Exploring a minibinder against an McjB domain protein

The target is a microcin J25-processing protein McjB C-terminal domain-containing protein from unclassified Acidobacteriota. The binding site combines several strands with neighbouring loops and helices.

Target sequence: MFWKSFLGLLAYDVFLPRQKFSGVHRIVRDWPVRRSEVGAETVQRVCNAVNHALMWYPKRVMCLQRAAVTTCLLRNQGVPARMILGAQKYPFRAHAWVEVDGRPVNETNSDVQLKYGVWEKC

Starting 63-residue binder: DKLAEAIFFVSEYYEKNPDPKTQKLGEEFYDALFSKDPREKVIKVLEKFDSEDFADLIEYLKQ

Co-folded model of the target and the binder:
Amino acid sequence: MFWKSFLGLLAYDVFLPRQKFSGVHRIVRDWPVRRSEVGAETVQRVCNAVNHALMWYPKRVMCLQRAAVTTCLLRNQGVPARMILGAQKYPFRAHAWVEVDGRPVNETNSDVQLKYGVWEKC
Amino acid sequence: DKLAEAIFFVSEYYEKNPDPKTQKLGEEFYDALFSKDPREKVIKVLEKFDSEDFADLIEYLKQ
């Protein structure tokens, strides 16, 4: 799981040049949920692996990259995860995060759904 | 999809240029995004603030 997470982060940086968000949207929107057995700890296991890969990754990883990779990896494990794209007004800021069963996952700030107006659910 | 790209562009612009004019741009941009006709209104907001930094984005949105 660590190496899949690390390679996912690397693939993003190789194939999705910075500032090309429309490509990311398309890839995540079309990424299938694989048919797989989903265990009670699957979401936590994937999120932990992504966080572990972030510790070793040699570049700062922005929220869009983290959310896109996490969503795709969860879907590969059979979890119907969605990447959420949102914005807040005061100050204006974009944020991307992942939801499973309508709840944010791997977010330290549980009020992300309150702070950000949702633009798109992928 | 083009509006999602604009959201992240303006977010980065706002972060790199933290002045009162940029804050007002962000607030107006947000209101345009969540309006009934977001694409047209977003373009008008960006044109109103008349920055060379948005010229390519504005052209992209008009396509």

All structures are computed, and every change in binding is a model's judgement of the interface, not a measurement. Each trial modifies the best design so far and is compared with it.

Trial 1. The binder's Tyr30 lies against target Ala87, Gln88, Lys89 and Phe92. With glutamate in its place, does the binder bind more or less avidly?

Result: Less avidly, the model predicts, so tyrosine stays. Glutamate reaches target Tyr90 but loses Ala87 and Gln88. A broad ring probably covers this surface better than a charged chain.

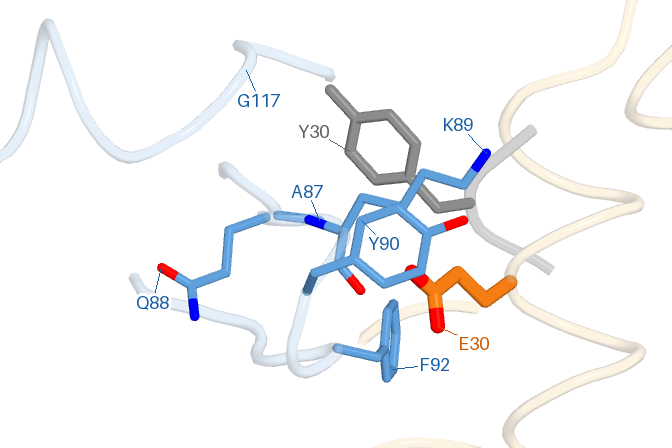
Glutamate in place of Tyr30 near target Ala87, Lys89 and Phe92, with the old side chain gray, the new one orange and target residues blue. The close-ups each come from a single predicted structure, whose polar contacts are dashed; the description keeps to bonds found in a majority of the models.

Trial 2. The binder's Ile7 touches target Ala94 and Trp119, Val10 touches Phe92, and Pro38 touches Trp119. Should leucine in place of Ile7, lysine in place of Val10 and leucine in place of Pro38 go into affinity maturation?

Result: No; predicted binding falls sharply. The model cannot place this binder reliably, so no contacts explain the loss.

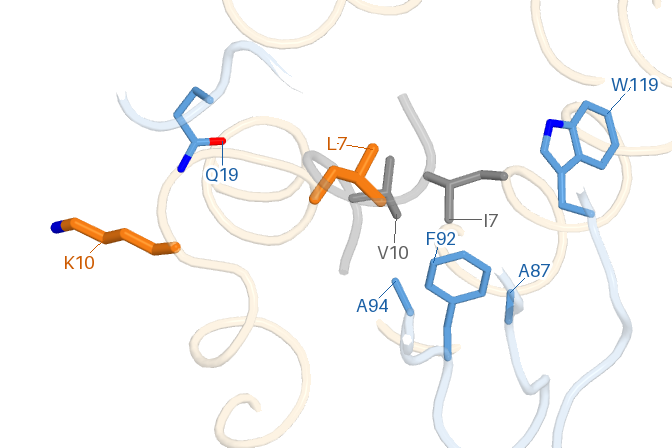
Leucine 7 and lysine 10, overlaid on the earlier pose, near target Phe92, Ala94 and Trp119.

Trial 3. The binder's Ala4 grazes target Leu85, Trp119 and Glu120, Ile7 meets Ala94 and Trp119, and Lys36 has no lasting partner. What is your estimate for serine in place of Ala4, methionine in place of Ile7 and glutamate in place of Lys36?

Result: Binding strengthens, by this estimate, and all three are kept. Serine hydrogen-bonds to target Trp119 and Glu120, the longer methionine also reaches Leu85, Gly86 and Ala87, and glutamate finds no steady partner. The first two plausibly help, though neither is tested alone.

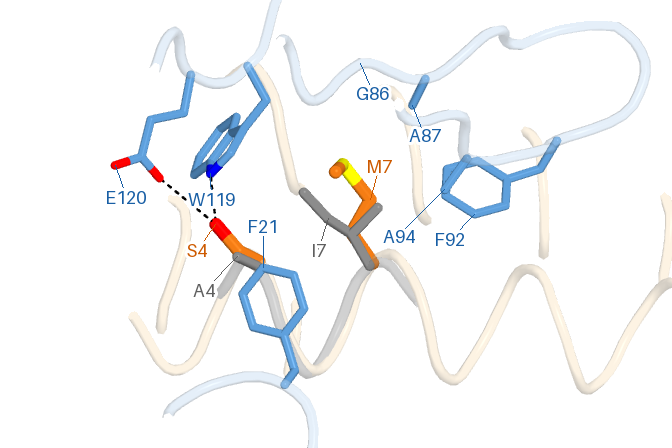
Methionine 7 and serine 4 near target Ala87, Trp119 and Glu120.

Trial 4. The binder's Met7 and Phe8 cover the target strands around Leu85 and Ala94, while Tyr30 covers Ala87 and Gln88. With glutamine in place of Met7, valine in place of Phe8 and arginine in place of Tyr30, is binding more or less avid?

Result: Less avid in the prediction, so none is kept. The binder shifts, glutamine retains only target Ala94 and Trp119, valine hardly reaches the surface, and arginine loses Ala87 and Gln88. Reduced hydrophobic coverage is a likely cause.

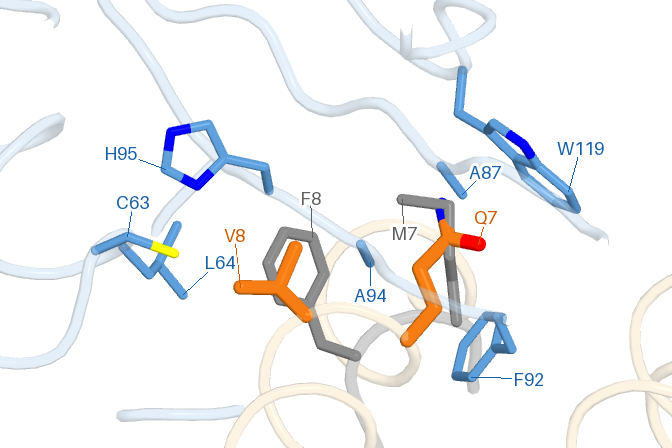
Glutamine 7 and valine 8 near target Leu64, Ala94 and Trp119.

Trial 5. The binder's Glu5 rests on target Phe21. Should aspartate in its place go forward?

Result: Yes; it is predicted to boost binding and is kept. Aspartate still touches target Phe21 and adds a hydrogen bond to the Gly23 backbone. The shorter chain probably positions its carboxylate better against this loop.

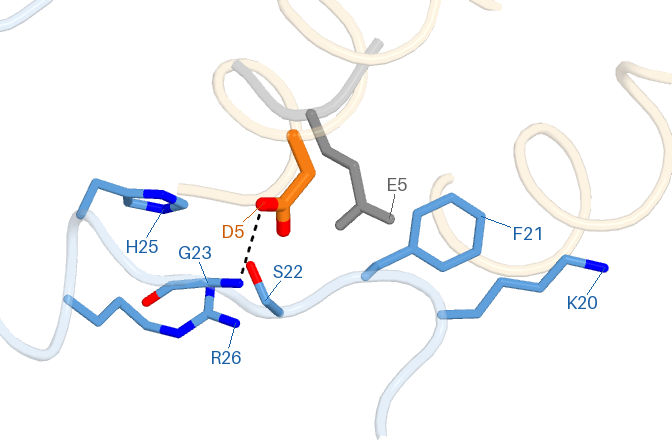
Aspartate in place of Glu5 near target Phe21 and Gly23.

Trial 6. The binder's Leu3 leans on target Trp119. Would you estimate that valine in its place strengthens, weakens or preserves binding?

Result: Preserves it, by this estimate, and leucine stays. Valine also touches target Trp119, so a smaller hydrophobic group apparently suffices.

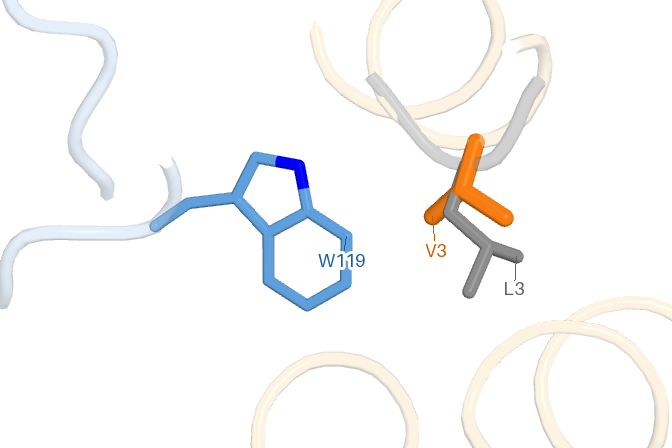
Valine in place of Leu3 beside target Trp119.

Trial 7. The binder's Asp1 hydrogen-bonds through its backbone to target His25 and sits near the like-charged Glu120. Leu3 meets target Trp119, and Asp5 meets Phe21 and Gly23. With serine in place of Asp1, valine in place of Leu3 and glutamate in place of Asp5, is binding more or less avid?

Result: Neither; predicted binding is about level, and nothing is kept. Serine removes the charge repulsion, valine retains target Trp119, and glutamate trades the Gly23 bond for a salt bridge with Arg26. Gains and losses may cancel.

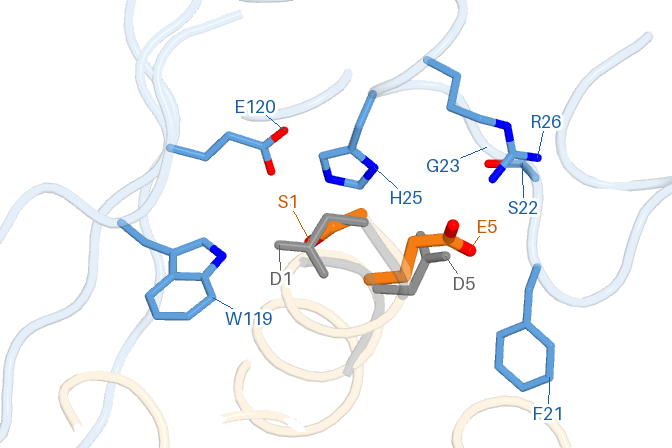
Glutamate 5 and serine 1 near target His25, Arg26 and Glu120.

Trial 8. The binder's Asp5 bonds to target Gly23, Glu15 brushes Met62, and Glu27 lies on Lys89 and Tyr90. Should glutamate in place of Asp5, asparagine in place of Glu15 and glycine in place of Glu27 advance?

Result: No; together they undermine predicted binding. Glutamate loses the bond to target Gly23, asparagine has no steady contact, and glycine scarcely meets Lys89 or Tyr90. Glycine may also loosen the binder's second helix.

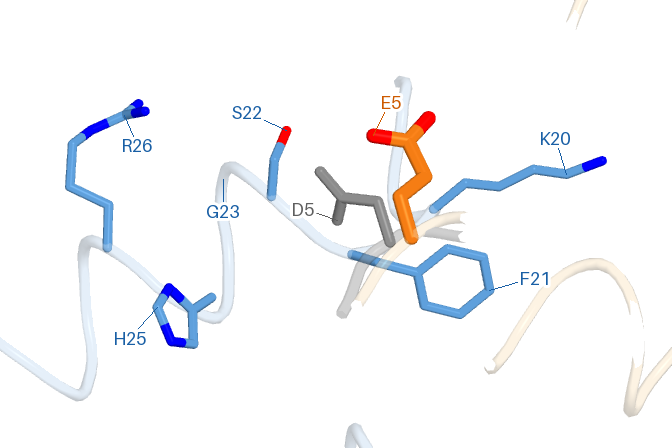
Glutamate in place of Asp5 near target Lys20, Phe21 and Gly23.

Trial 9. The binder's Asp1 bonds to target His25, Phe9 touches Phe21, and Glu27 touches Lys89 and Tyr90. What do you expect from leucine in place of Asp1, glutamine in place of Phe9 and leucine in place of Glu27?

Result: Weaker binding, by this estimate, so all are dropped. Leucine 1 touches target Ser22 and His25 without the hydrogen bond, leucine 27 keeps the old contacts, and glutamine leaves Phe21. Losing that aromatic pairing may contribute.

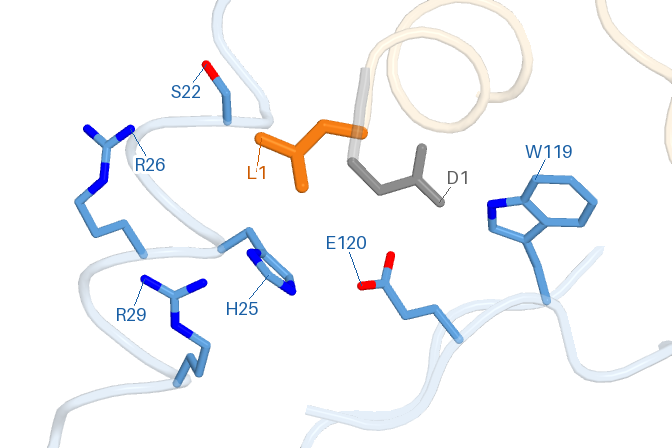
Leucine in place of Asp1 near target Ser22 and His25.

Trial 10. The binder's Asp56 forms a salt bridge with target Lys20 and touches Phe21. With alanine in its place, is binding more or less avid?

Result: Apparently neither; modelled binding is essentially unchanged, and aspartate stays. Alanine merely touches target Lys20, suggesting that the salt bridge adds little.

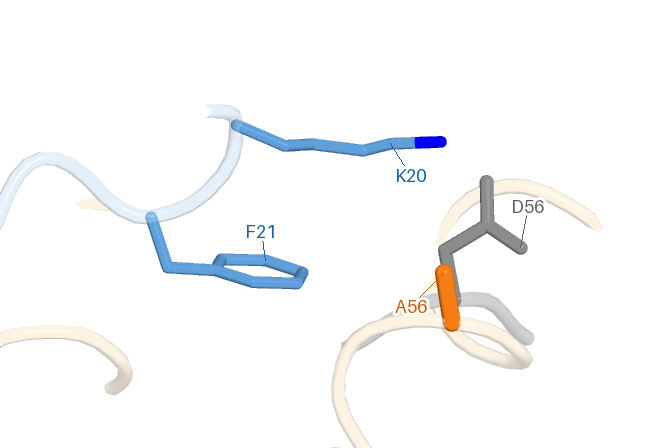
Alanine in place of Asp56 near target Lys20 and Phe21.

Trial 11. The binder's Asp1 bonds to target His25, Met7 stretches from Leu85 to Trp119, and Ser11 bonds to the Ala94 backbone. Should asparagine in place of Asp1, isoleucine in place of Met7 and alanine in place of Ser11 advance?

Result: No; the set is predicted to weaken binding. Asparagine loses the bond to target His25, isoleucine touches only Trp119, and alanine has no hydroxyl to offer Ala94. Any of these losses could matter.

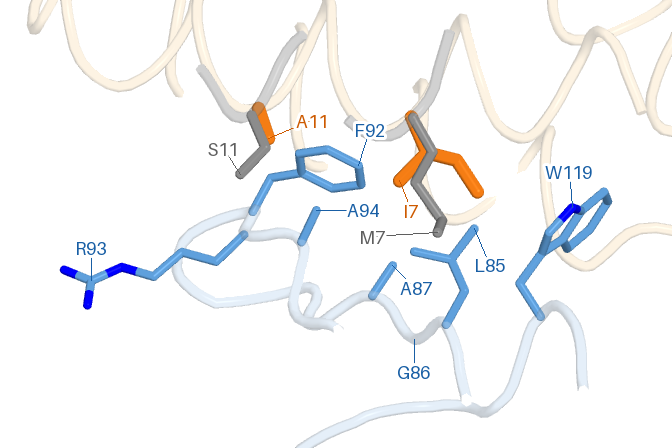
Isoleucine 7 and alanine 11 near target Phe92, Ala94 and Trp119.

Trial 12. The binder's Asp5 bonds to target Gly23, Phe8 nestles among Leu64, Leu85, Ala94, His95 and Ala96, and Glu27 meets Lys89 and Tyr90. What is your estimate for glutamate in place of both Asp5 and Phe8, with lysine in place of Glu27?

Result: Much weaker binding, by this estimate, and none is kept. Glutamate 5 loses target Gly23, glutamate 8 retains only Leu64, and lysine loses Lys89. A charge in the largely hydrophobic pocket is a likely culprit, though it is not tested separately.

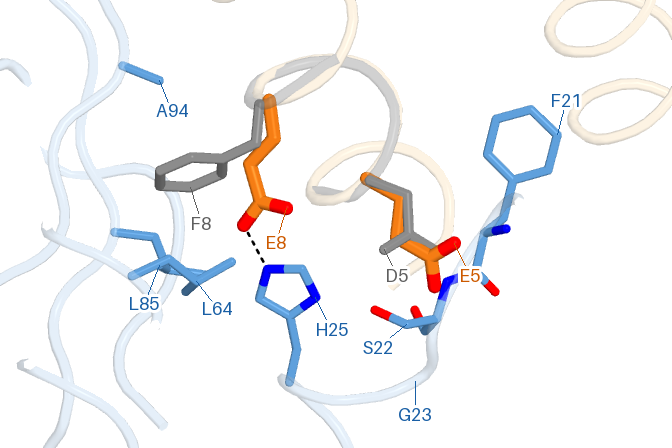
Glutamates 8 and 5 near target Phe21, Leu64 and Leu85.

Trial 13. The binder's Asp1 lies by target His25 and Glu120, Val10 touches Phe92, and Glu15 skims Met62. With serine in place of Asp1, threonine in place of Val10 and aspartate in place of Glu15, is binding more or less avid?

Result: More avid, the model predicts, and all three are kept. Serine hydrogen-bonds to target Trp119 and, through its backbone, to His25 and Glu120. Threonine retains Phe92, and aspartate grazes Arg93. Replacing repulsion with hydrogen bonds may help, although serine brought no net gain with its partners in trial 7.

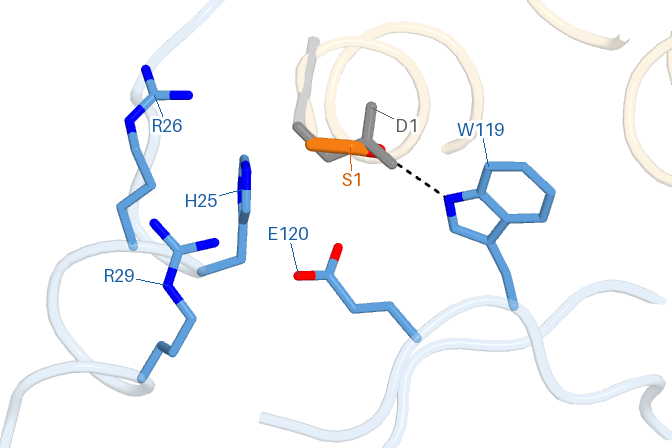
Serine in place of Asp1 near target His25, Trp119 and Glu120.

Trial 14. The binder's Ser1 bonds to target His25, Trp119 and Glu120, Tyr30 covers Ala87, Gln88, Lys89 and Phe92, and Asp56 pairs with Lys20. Should histidine in place of Ser1, threonine in place of Tyr30 and isoleucine in place of Asp56 advance?

Result: No; predicted binding drops steeply. Histidine exchanges target Trp119 and Glu120 for Arg29, threonine touches only Lys89, and isoleucine only Phe21. Trials 1 and 10 make the lost tyrosine a likelier cause than the lost salt bridge.

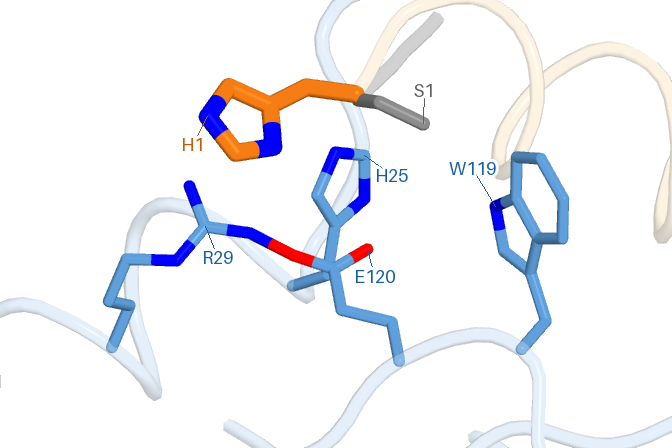
Histidine in place of Ser1 near target His25 and Arg29.

Trial 15. The binder's Leu3 touches target Trp119, Ser11 bonds to Ala94, and Glu27 meets Lys89 and Tyr90. What do you expect from glutamate in place of Leu3, tyrosine in place of Ser11 and alanine in place of Glu27?

Result: Weaker binding, by this estimate, so all are dropped. Each still touches the same target residues, but tyrosine loses the Ala94 hydrogen bond. Its bulk may disturb the first helix, since binder Ser4 and Asp5 also lose hydrogen bonds.

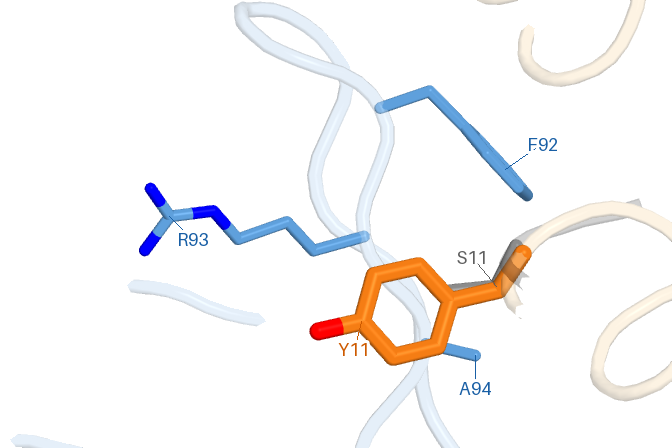
Tyrosine in place of Ser11 near target Arg93 and Ala94.

Trial 16. The binder's Leu33 rests against target Trp119. With asparagine in its place, is binding more or less avid?

Result: Far less avid in the prediction, so leucine stays. Asparagine hardly reaches target Trp119, and binder Ser1 loses its bond to that residue. Leucine's hydrophobic bulk probably supports the packing around this ring.

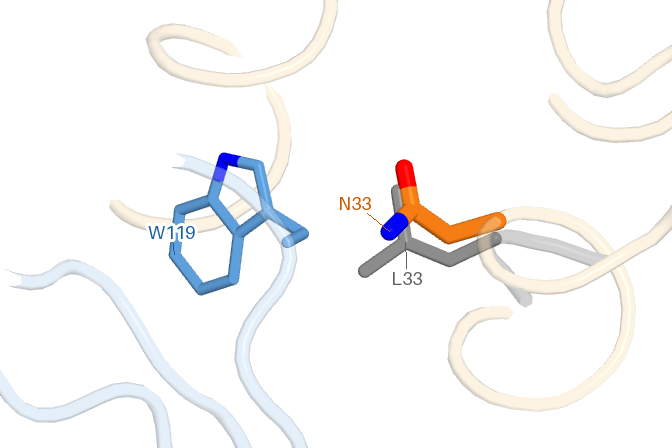
Asparagine in place of Leu33 beside target Trp119.

The best design overall comes from trial 13 and is predicted to bind far better than the start. It carries the substitutions Ser1, Ser4, Asp5, Met7, Thr10, Asp15 and Glu36.

Final sequence: SKLSDAMFFTSEYYDKNPDPKTQKLGEEFYDALFSEDPREKVIKVLEKFDSEDFADLIEYLKQ

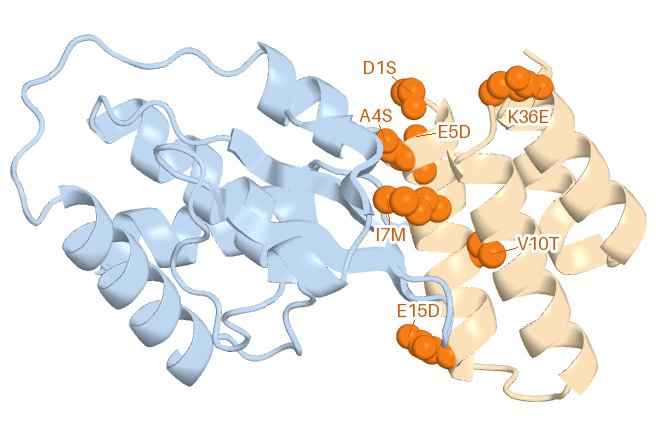
The final complex, with the target pale blue, the binder pale orange and the substituted side chains as orange spheres.

The predictions favor hydrophobic coverage supported by short polar side chains. Single substitutions support leucine at binder position 33 against target Trp119, tyrosine at 30 across Ala87, Gln88 and Phe92, and aspartate at 5 against the Gly23 backbone. Grouped substitutions suggest, less firmly, methionine at binder position 7 and phenylalanine at 8 over the target strands, phenylalanine at 9 against Phe21, serines at 1 and 4 beside Trp119 and Glu120, and serine at 11 against the Ala94 backbone.

Binder position 3 tolerates valine, and position 56 tolerates alanine. The predictions argue against small or polar replacements at binder positions 7, 8, 30 and 33, and against a bulky ring at 11.